Engineer: The target is a bacterial Apea-like HEPN domain-containing protein: MSEKQWLENNRYYPTIEEKKLKSIFYFSLIWNIFEKECCQKNASIGNHPKKLAEKINSIIDSNLLNEIFQYFKNRYIENGDANDIFNRFDFGREPASTTYKNFVKDRLLKEETTNQEKLQSLLYIAFRLRNNLFHGIKNVEELYKQNKNFKQINSLLMAIIEQKSYCR

The starting minibinder is: SLKERLRAAWERTKLLVLIGARYRNARDGDPDANAPNVMSRADFARVFREYRASHDRVFALLREAGGAVTLDDVDD

Analyst: Every structure and every verdict on binding here is predicted, not measured.

Engineer: What happens when the binder takes K14L, F48E, Y51L and L71I together?

Analyst: This mutant ranks lower than the start, which remains our reference, the best design so far. Neither can be placed reliably on the target, so contacts cannot explain the drop.

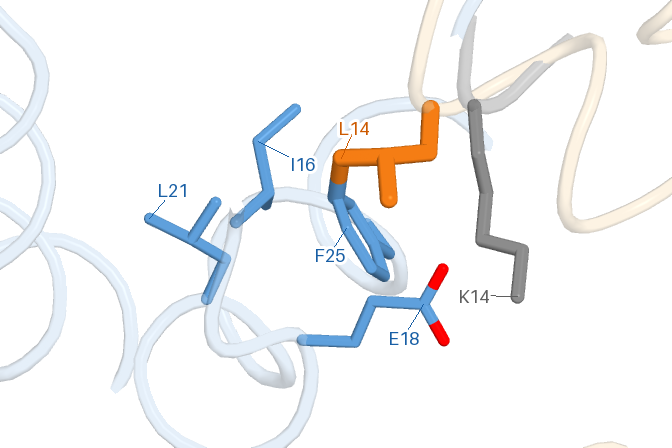
Binder edit K14L near target I16, E18, L21 and F25, with the old side chain gray, the new one orange and target residues blue. Only one of the repeated predictions is pictured each time, with dashes for its possible hydrogen bonds; the description keeps to bonds found in a majority of the models.

Engineer: What about W10V and G20Y, in the binder's first helix?

Analyst: The pair is predicted to weaken binding. One edit removes a large aromatic ring and the other adds a ring where there was no side chain, but the docking is still too uncertain to say which matters.

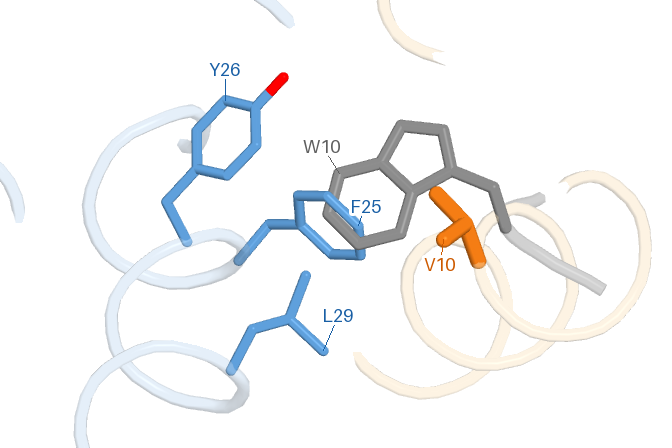
Binder edit W10V with target F25, Y26 and L29.

Engineer: And F48V with F59L, in the second helix?

Analyst: Predicted affinity is higher, and this mutant becomes the reference. The binder now has a well-defined placement, with its L59 against target L29, N32 and I33, while its V48 makes no consistent contact. Leucine plausibly suits that largely aliphatic patch of helix, though either edit could be responsible.

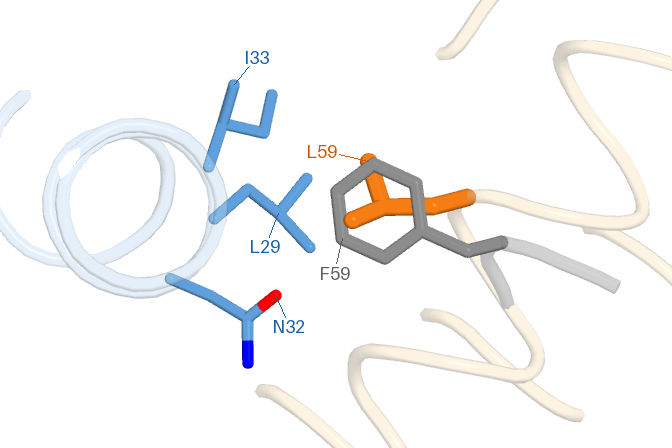
Binder edit F59L beside target L29, N32 and I33.

Engineer: From there, how do L18G and Y51H fare?

Analyst: They rank far lower, and the binder's placement becomes uncertain again. In the reference, binder L18 rests on target F25, and binder Y51 on target S28 and F134. Glycine removes a side chain and tends to loosen helices, while histidine is smaller and more polar than tyrosine, so both helices may lose hydrophobic support.

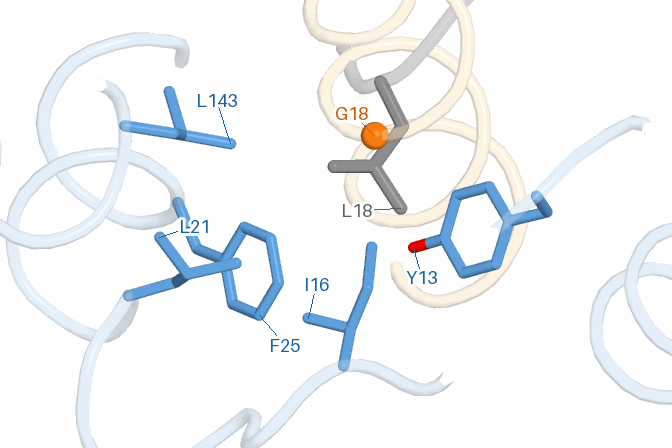
Binder edit L18G among target I16, L21, F25 and L143.

Engineer: What do W10M and R24I do?

Analyst: They are predicted to be very damaging, leaving no dependable model of the complex. Binder W10 normally covers target F25, Y26 and L29, whereas binder R24, in a loop, has no regular partner in the reference. Losing the broad tryptophan ring is the likelier cause, but the edits are not separated.

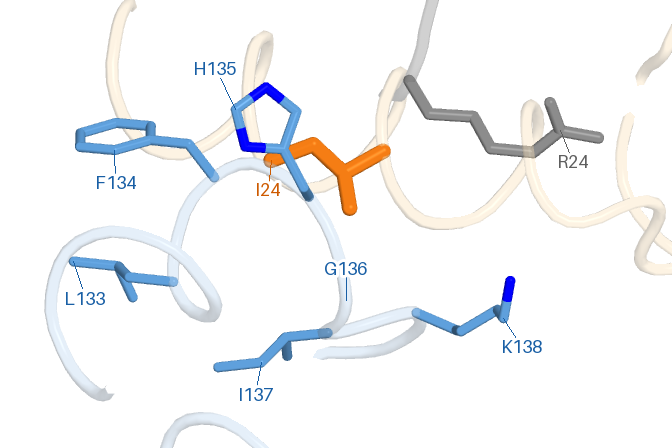
Binder edit R24I, laid onto the reference's pose, near target F134, H135 and I137.

Engineer: What about H55V alone?

Analyst: It is predicted to strengthen binding greatly, and it joins the reference. On the binder's second helix, H55 touched target S28 and N32 and hydrogen-bonded to the S28 backbone. Valine gives up that bond, keeps both neighbors and adds target L29, while binder Y51 gains a hydrogen bond to target S28. A compact nonpolar side chain apparently fits against this target helix better than a polar ring, which is costly to bury.

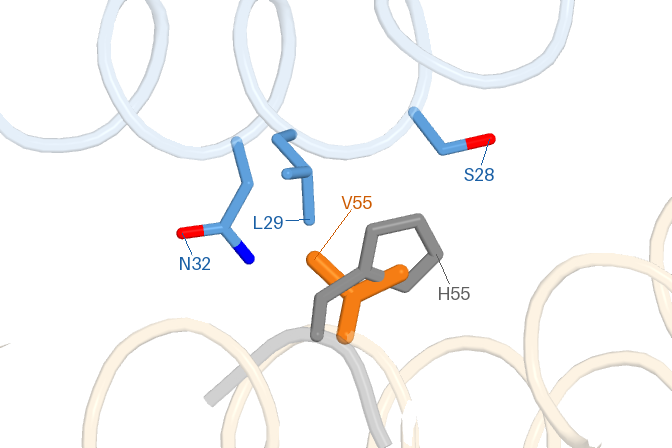
Binder edit H55V with target S28, L29 and N32.

Engineer: How does R22L with F44Y compare?

Analyst: It ranks higher, so both edits carry forward. At the end of the binder's first helix, R22 only grazed target G136 and I137, whereas leucine settles against target N139 and L143. In the second helix, binder Y44 keeps the contact with target F134 and adds a hydrogen bond to its backbone. Binder L18 also reaches target I16, although binder Y51 loses its bond to target S28. The added packing, the new hydroxyl or both could explain the gain.

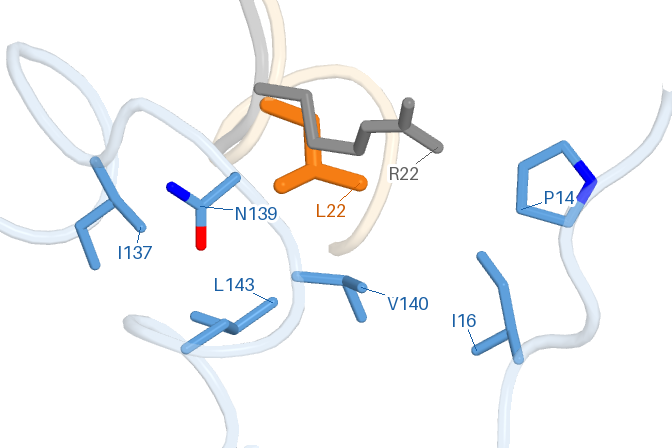
Binder edit R22L near target I16, I137, N139 and L143.

Engineer: And Y51W with L71G?

Analyst: Predicted affinity is much lower. Binder W51 still meets target S28 and F134 and even hydrogen-bonds to S28, and binder R52 gains a salt bridge to target E35. Glycine, however, removes the contact between binder loop residue L71 and target Y26. That loss or the bulk of tryptophan may be at fault, but the contacts hardly account for so large a drop.

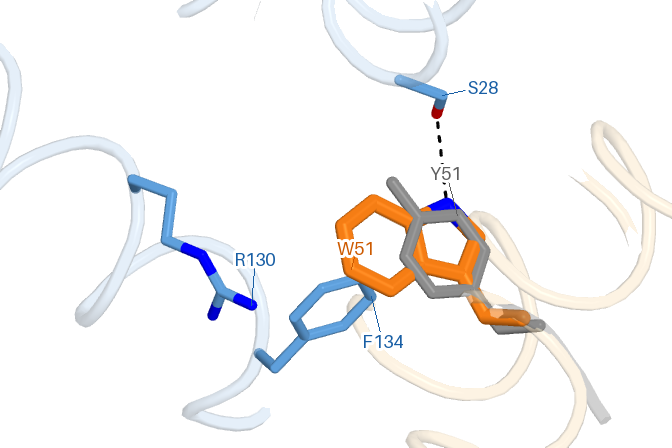
Binder edit Y51W beside target S28, R130 and F134.

Engineer: What comes of A21I and D56A?

Analyst: Together they are predicted to be deleterious. Isoleucine extends binder position 21 from target L143 onto L133, F134 and I137, though binder L22 leaves target N139. Alanine at binder position 56 loses both a hydrogen bond to target N32 and a salt bridge to target K36. Those polar losses may outweigh the extra packing.

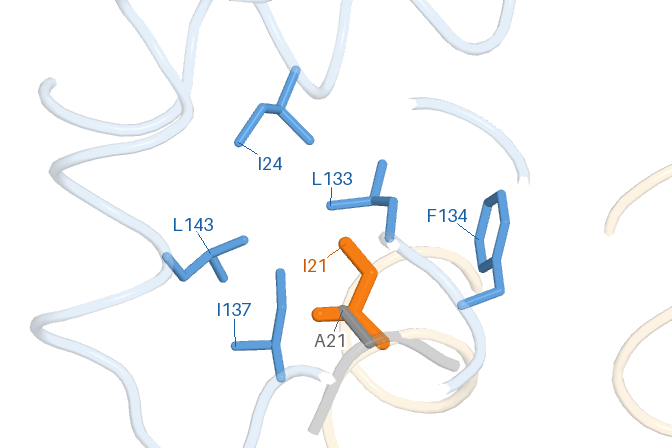
Binder edit A21I among target L133, F134, I137 and L143.

Engineer: How about V17I and R52K?

Analyst: They are predicted to be neutral, so the reference stands. Isoleucine keeps binder position 17 on target F25 and adds target S28, with no evident reward. Lysine, like arginine, leaves a positive charge at binder position 52 near target R130, so any repulsion presumably persists.

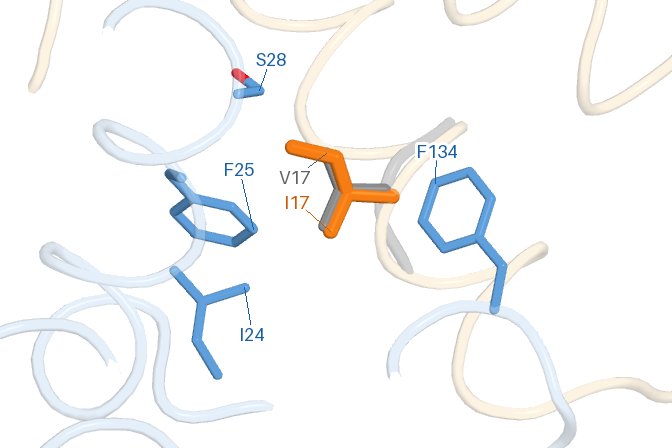
Binder edit V17I with target I24, F25, S28 and F134.

Engineer: What about E11R, N25P, V48M and D56E in one mutant?

Analyst: The set is predicted to be beneficial, and all four enter the reference. E11R removes a negative charge near target E18. Binder P25, in the loop, now touches target H135, and binder M48 reaches target F134, where neither predecessor had a lasting contact. Binder E56 preserves the links to target N32 and K36, while binder Y44 trades its bond to the target F134 backbone for contact with H135. Less repulsion and better coverage of the target loop are both plausible, and no single edit can take the credit.

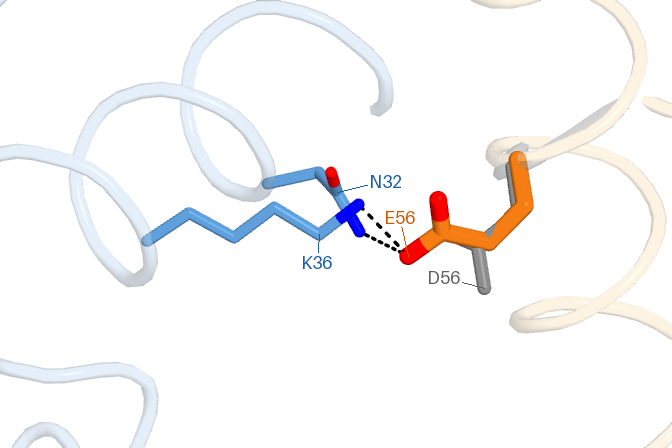
Binder edit D56E with target N32 and K36.

Engineer: Where does K14A with L59D land?

Analyst: It ranks lower. Alanine at binder position 14 still touches target F25 but loses the salt bridge to target E18. Aspartate at binder position 59 pairs with target K36 instead of lying against L29, N32 and I33. Binder R63 also ends up near the like-charged target K36, while binder D75 gains links to target K22 and Y26. The new polar contacts seem a poor substitute for the leucine's packing.

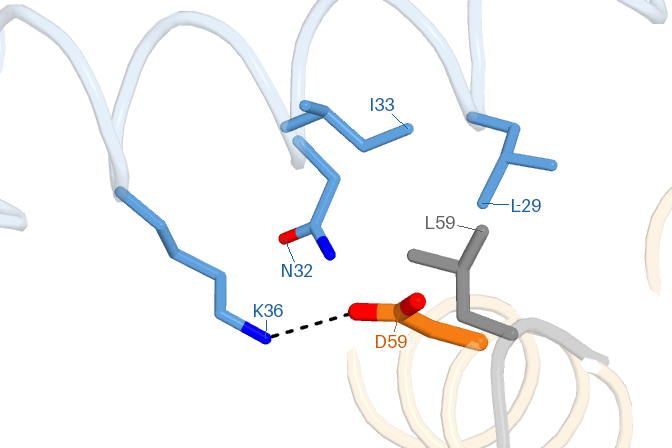
Binder edit L59D near target L29, N32, I33 and K36.

Engineer: What does D72G do?

Analyst: Predicted affinity is about the same, and the edit is not kept. Binder D72 sits in a loop and only brushes target Y26, so glycine probably has little to lose. Binder Y44 regains its bond to the target F134 backbone without shifting the outcome.

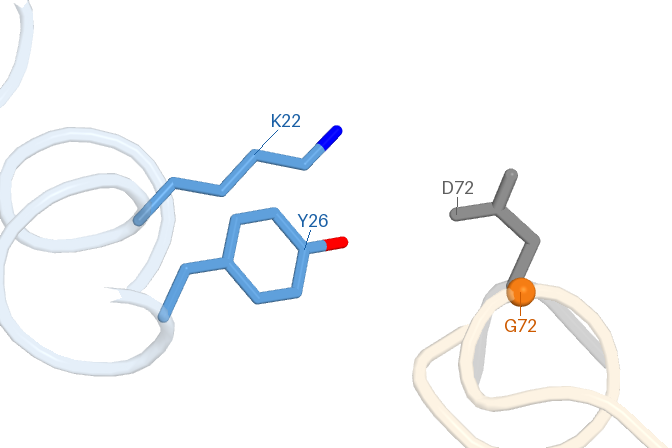
Binder edit D72G beside target K22 and Y26.

Engineer: And V55F with L59F?

Analyst: This pair is predicted to weaken binding. Binder F55 keeps target N32 but loses S28 and L29, while binder F59 has the same partners as leucine. Binder E56 also loses its hydrogen bond to target N32. Two rings a turn apart may be too bulky to let the helices sit closely.

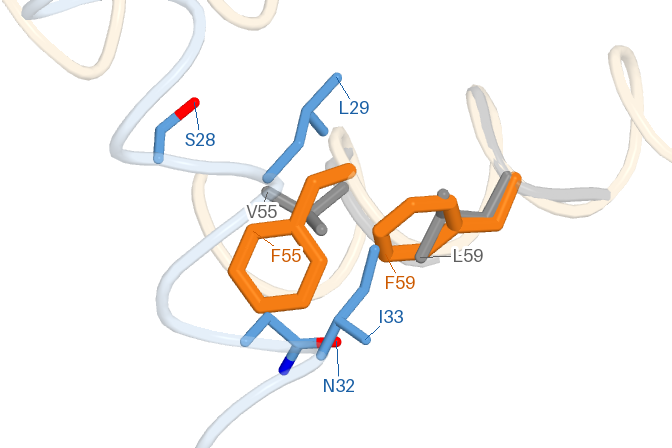
Binder edits L59F and V55F with target S28, L29, N32 and I33, the old binder laid onto the new pose.

Engineer: How does K14I fare by itself?

Analyst: It is predicted to be tolerated, with no gain, so the reference keeps lysine. Isoleucine holds target F25 but cannot pair with target E18. Binder R11 takes over that salt bridge, and binder A21 and Y23 gain backbone hydrogen bonds to target G136. These may compensate, making the lysine's charge dispensable here.

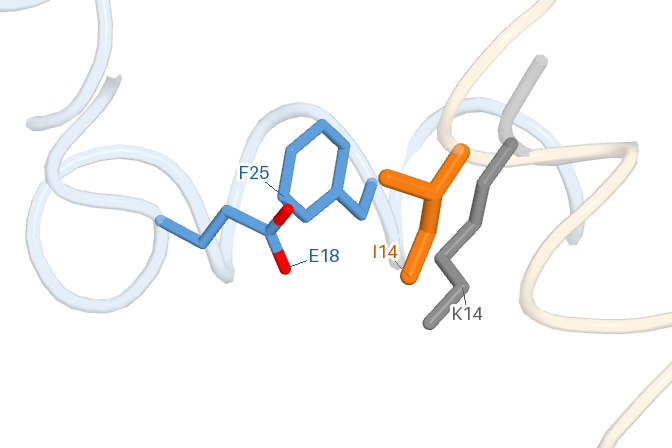
Binder edit K14I with target E18 and F25.

Engineer: What about Y44W?

Analyst: It ranks about level with the reference and is not adopted. Tryptophan lies on target F134 where tyrosine lay on target H135, and binder A21 loses target L133. Either ring seems adequate beside this target loop.

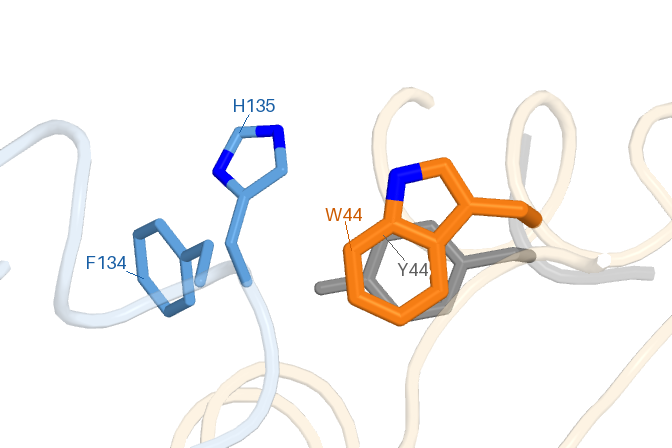
Binder edit Y44W beside target F134 and H135.

Engineer: What happens with K14Y and G20K?

Analyst: They are predicted to be strongly deleterious. Binder Y14 touches target E18 and F25, and binder R11 again supplies the salt bridge. Binder G20 only skimmed target L133, F134 and H135, whereas lysine presses on F134. Binder D75 gains a bond to target Y26, but binder A21 loses target L133, and binder P25 and Y44 both lose target H135. Since position 14 accepts isoleucine, lysine crowding the target loop is the likelier cause, though tyrosine may contribute.

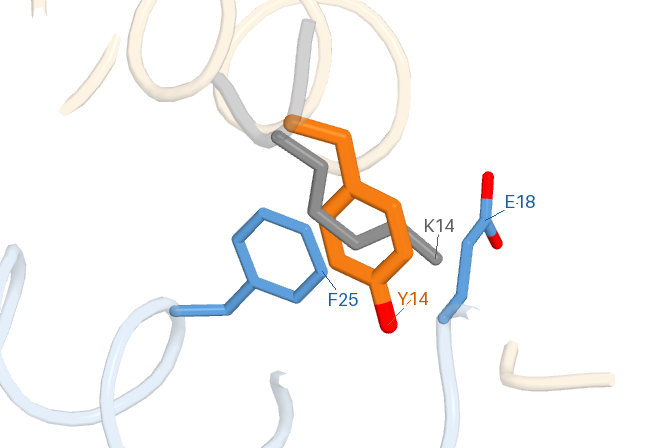
Binder edit K14Y with target E18 and F25.

Engineer: And A21I paired with Y51Q?

Analyst: The combination is predicted to be neutral, and the reference stays. Binder I21 again contacts target L133, F134, I137 and L143, now with backbone bonds to target G136 and I137, and binder Y23 and Y44 also bond to that loop's backbone. In exchange, binder Q51 keeps target F134 but loses S28, binder L22 leaves target N139, and binder P25 and Y44 leave target H135. Gains and losses may cancel. This also hints that D56A drove the earlier drop with A21I, although the backgrounds differ.

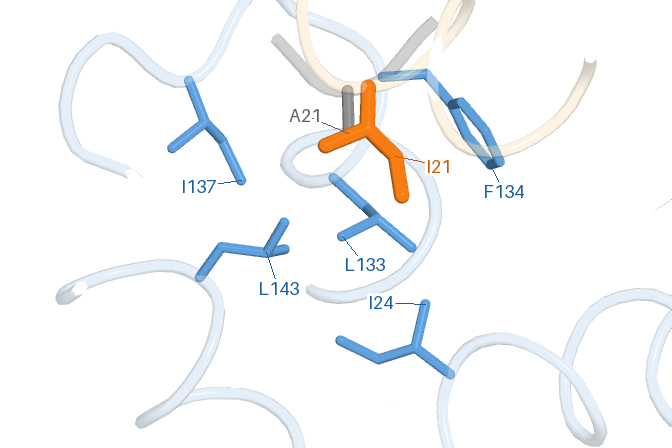
Binder edit A21I near target I24, L133, F134, I137 and L143.

Engineer: Which design is best overall?

Analyst: The one carrying E11R, R22L, N25P, F44Y, F48M, H55V, D56E and F59L ranks far higher than the start and has a confidently predicted interface: SLKERLRAAWRRTKLLVLIGALYRPARDGDPDANAPNVMSRADYARVMREYRASVERVLALLREAGGAVTLDDVDD

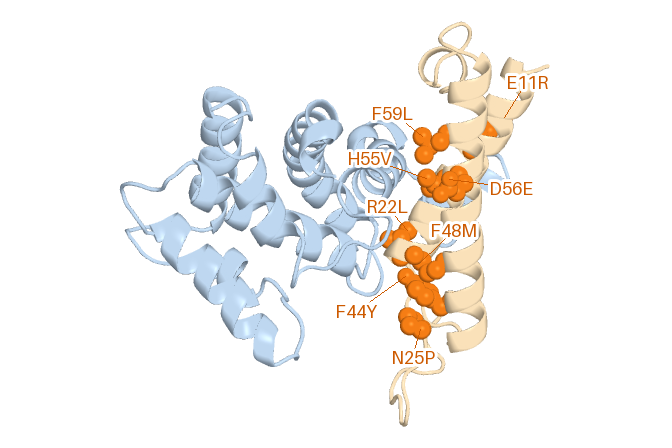
The whole final complex, with the target pale blue, the binder pale orange and side chains that differ from the start as orange spheres.

Engineer: What does this target want from a binder?

Analyst: The predictions favor modestly sized aliphatic side chains against the target helix at S28, L29, N32 and I33. Valine at binder position 55 has the clearest support, alongside leucine at 59 and an acidic residue at 56 to meet target N32 and K36. Around target F25 and Y26, they favor hydrophobic cover from binder W10, V17, L18 and L71, with lysine or isoleucine at 14.

Along the target stretch from L133 to L143, the favored binder offers A21, L22, P25, M48, Y51 and an aromatic ring at 44, while keeping glycine at 20.

Most warnings come from combined edits, so they are tentative. On the binder, the predictions argue against trimming positions 10, 18 or 71, adding bulk at 20, placing tryptophan at 51, removing the acid at 56, putting a charge at 59, or filling both 55 and 59 with aromatic rings.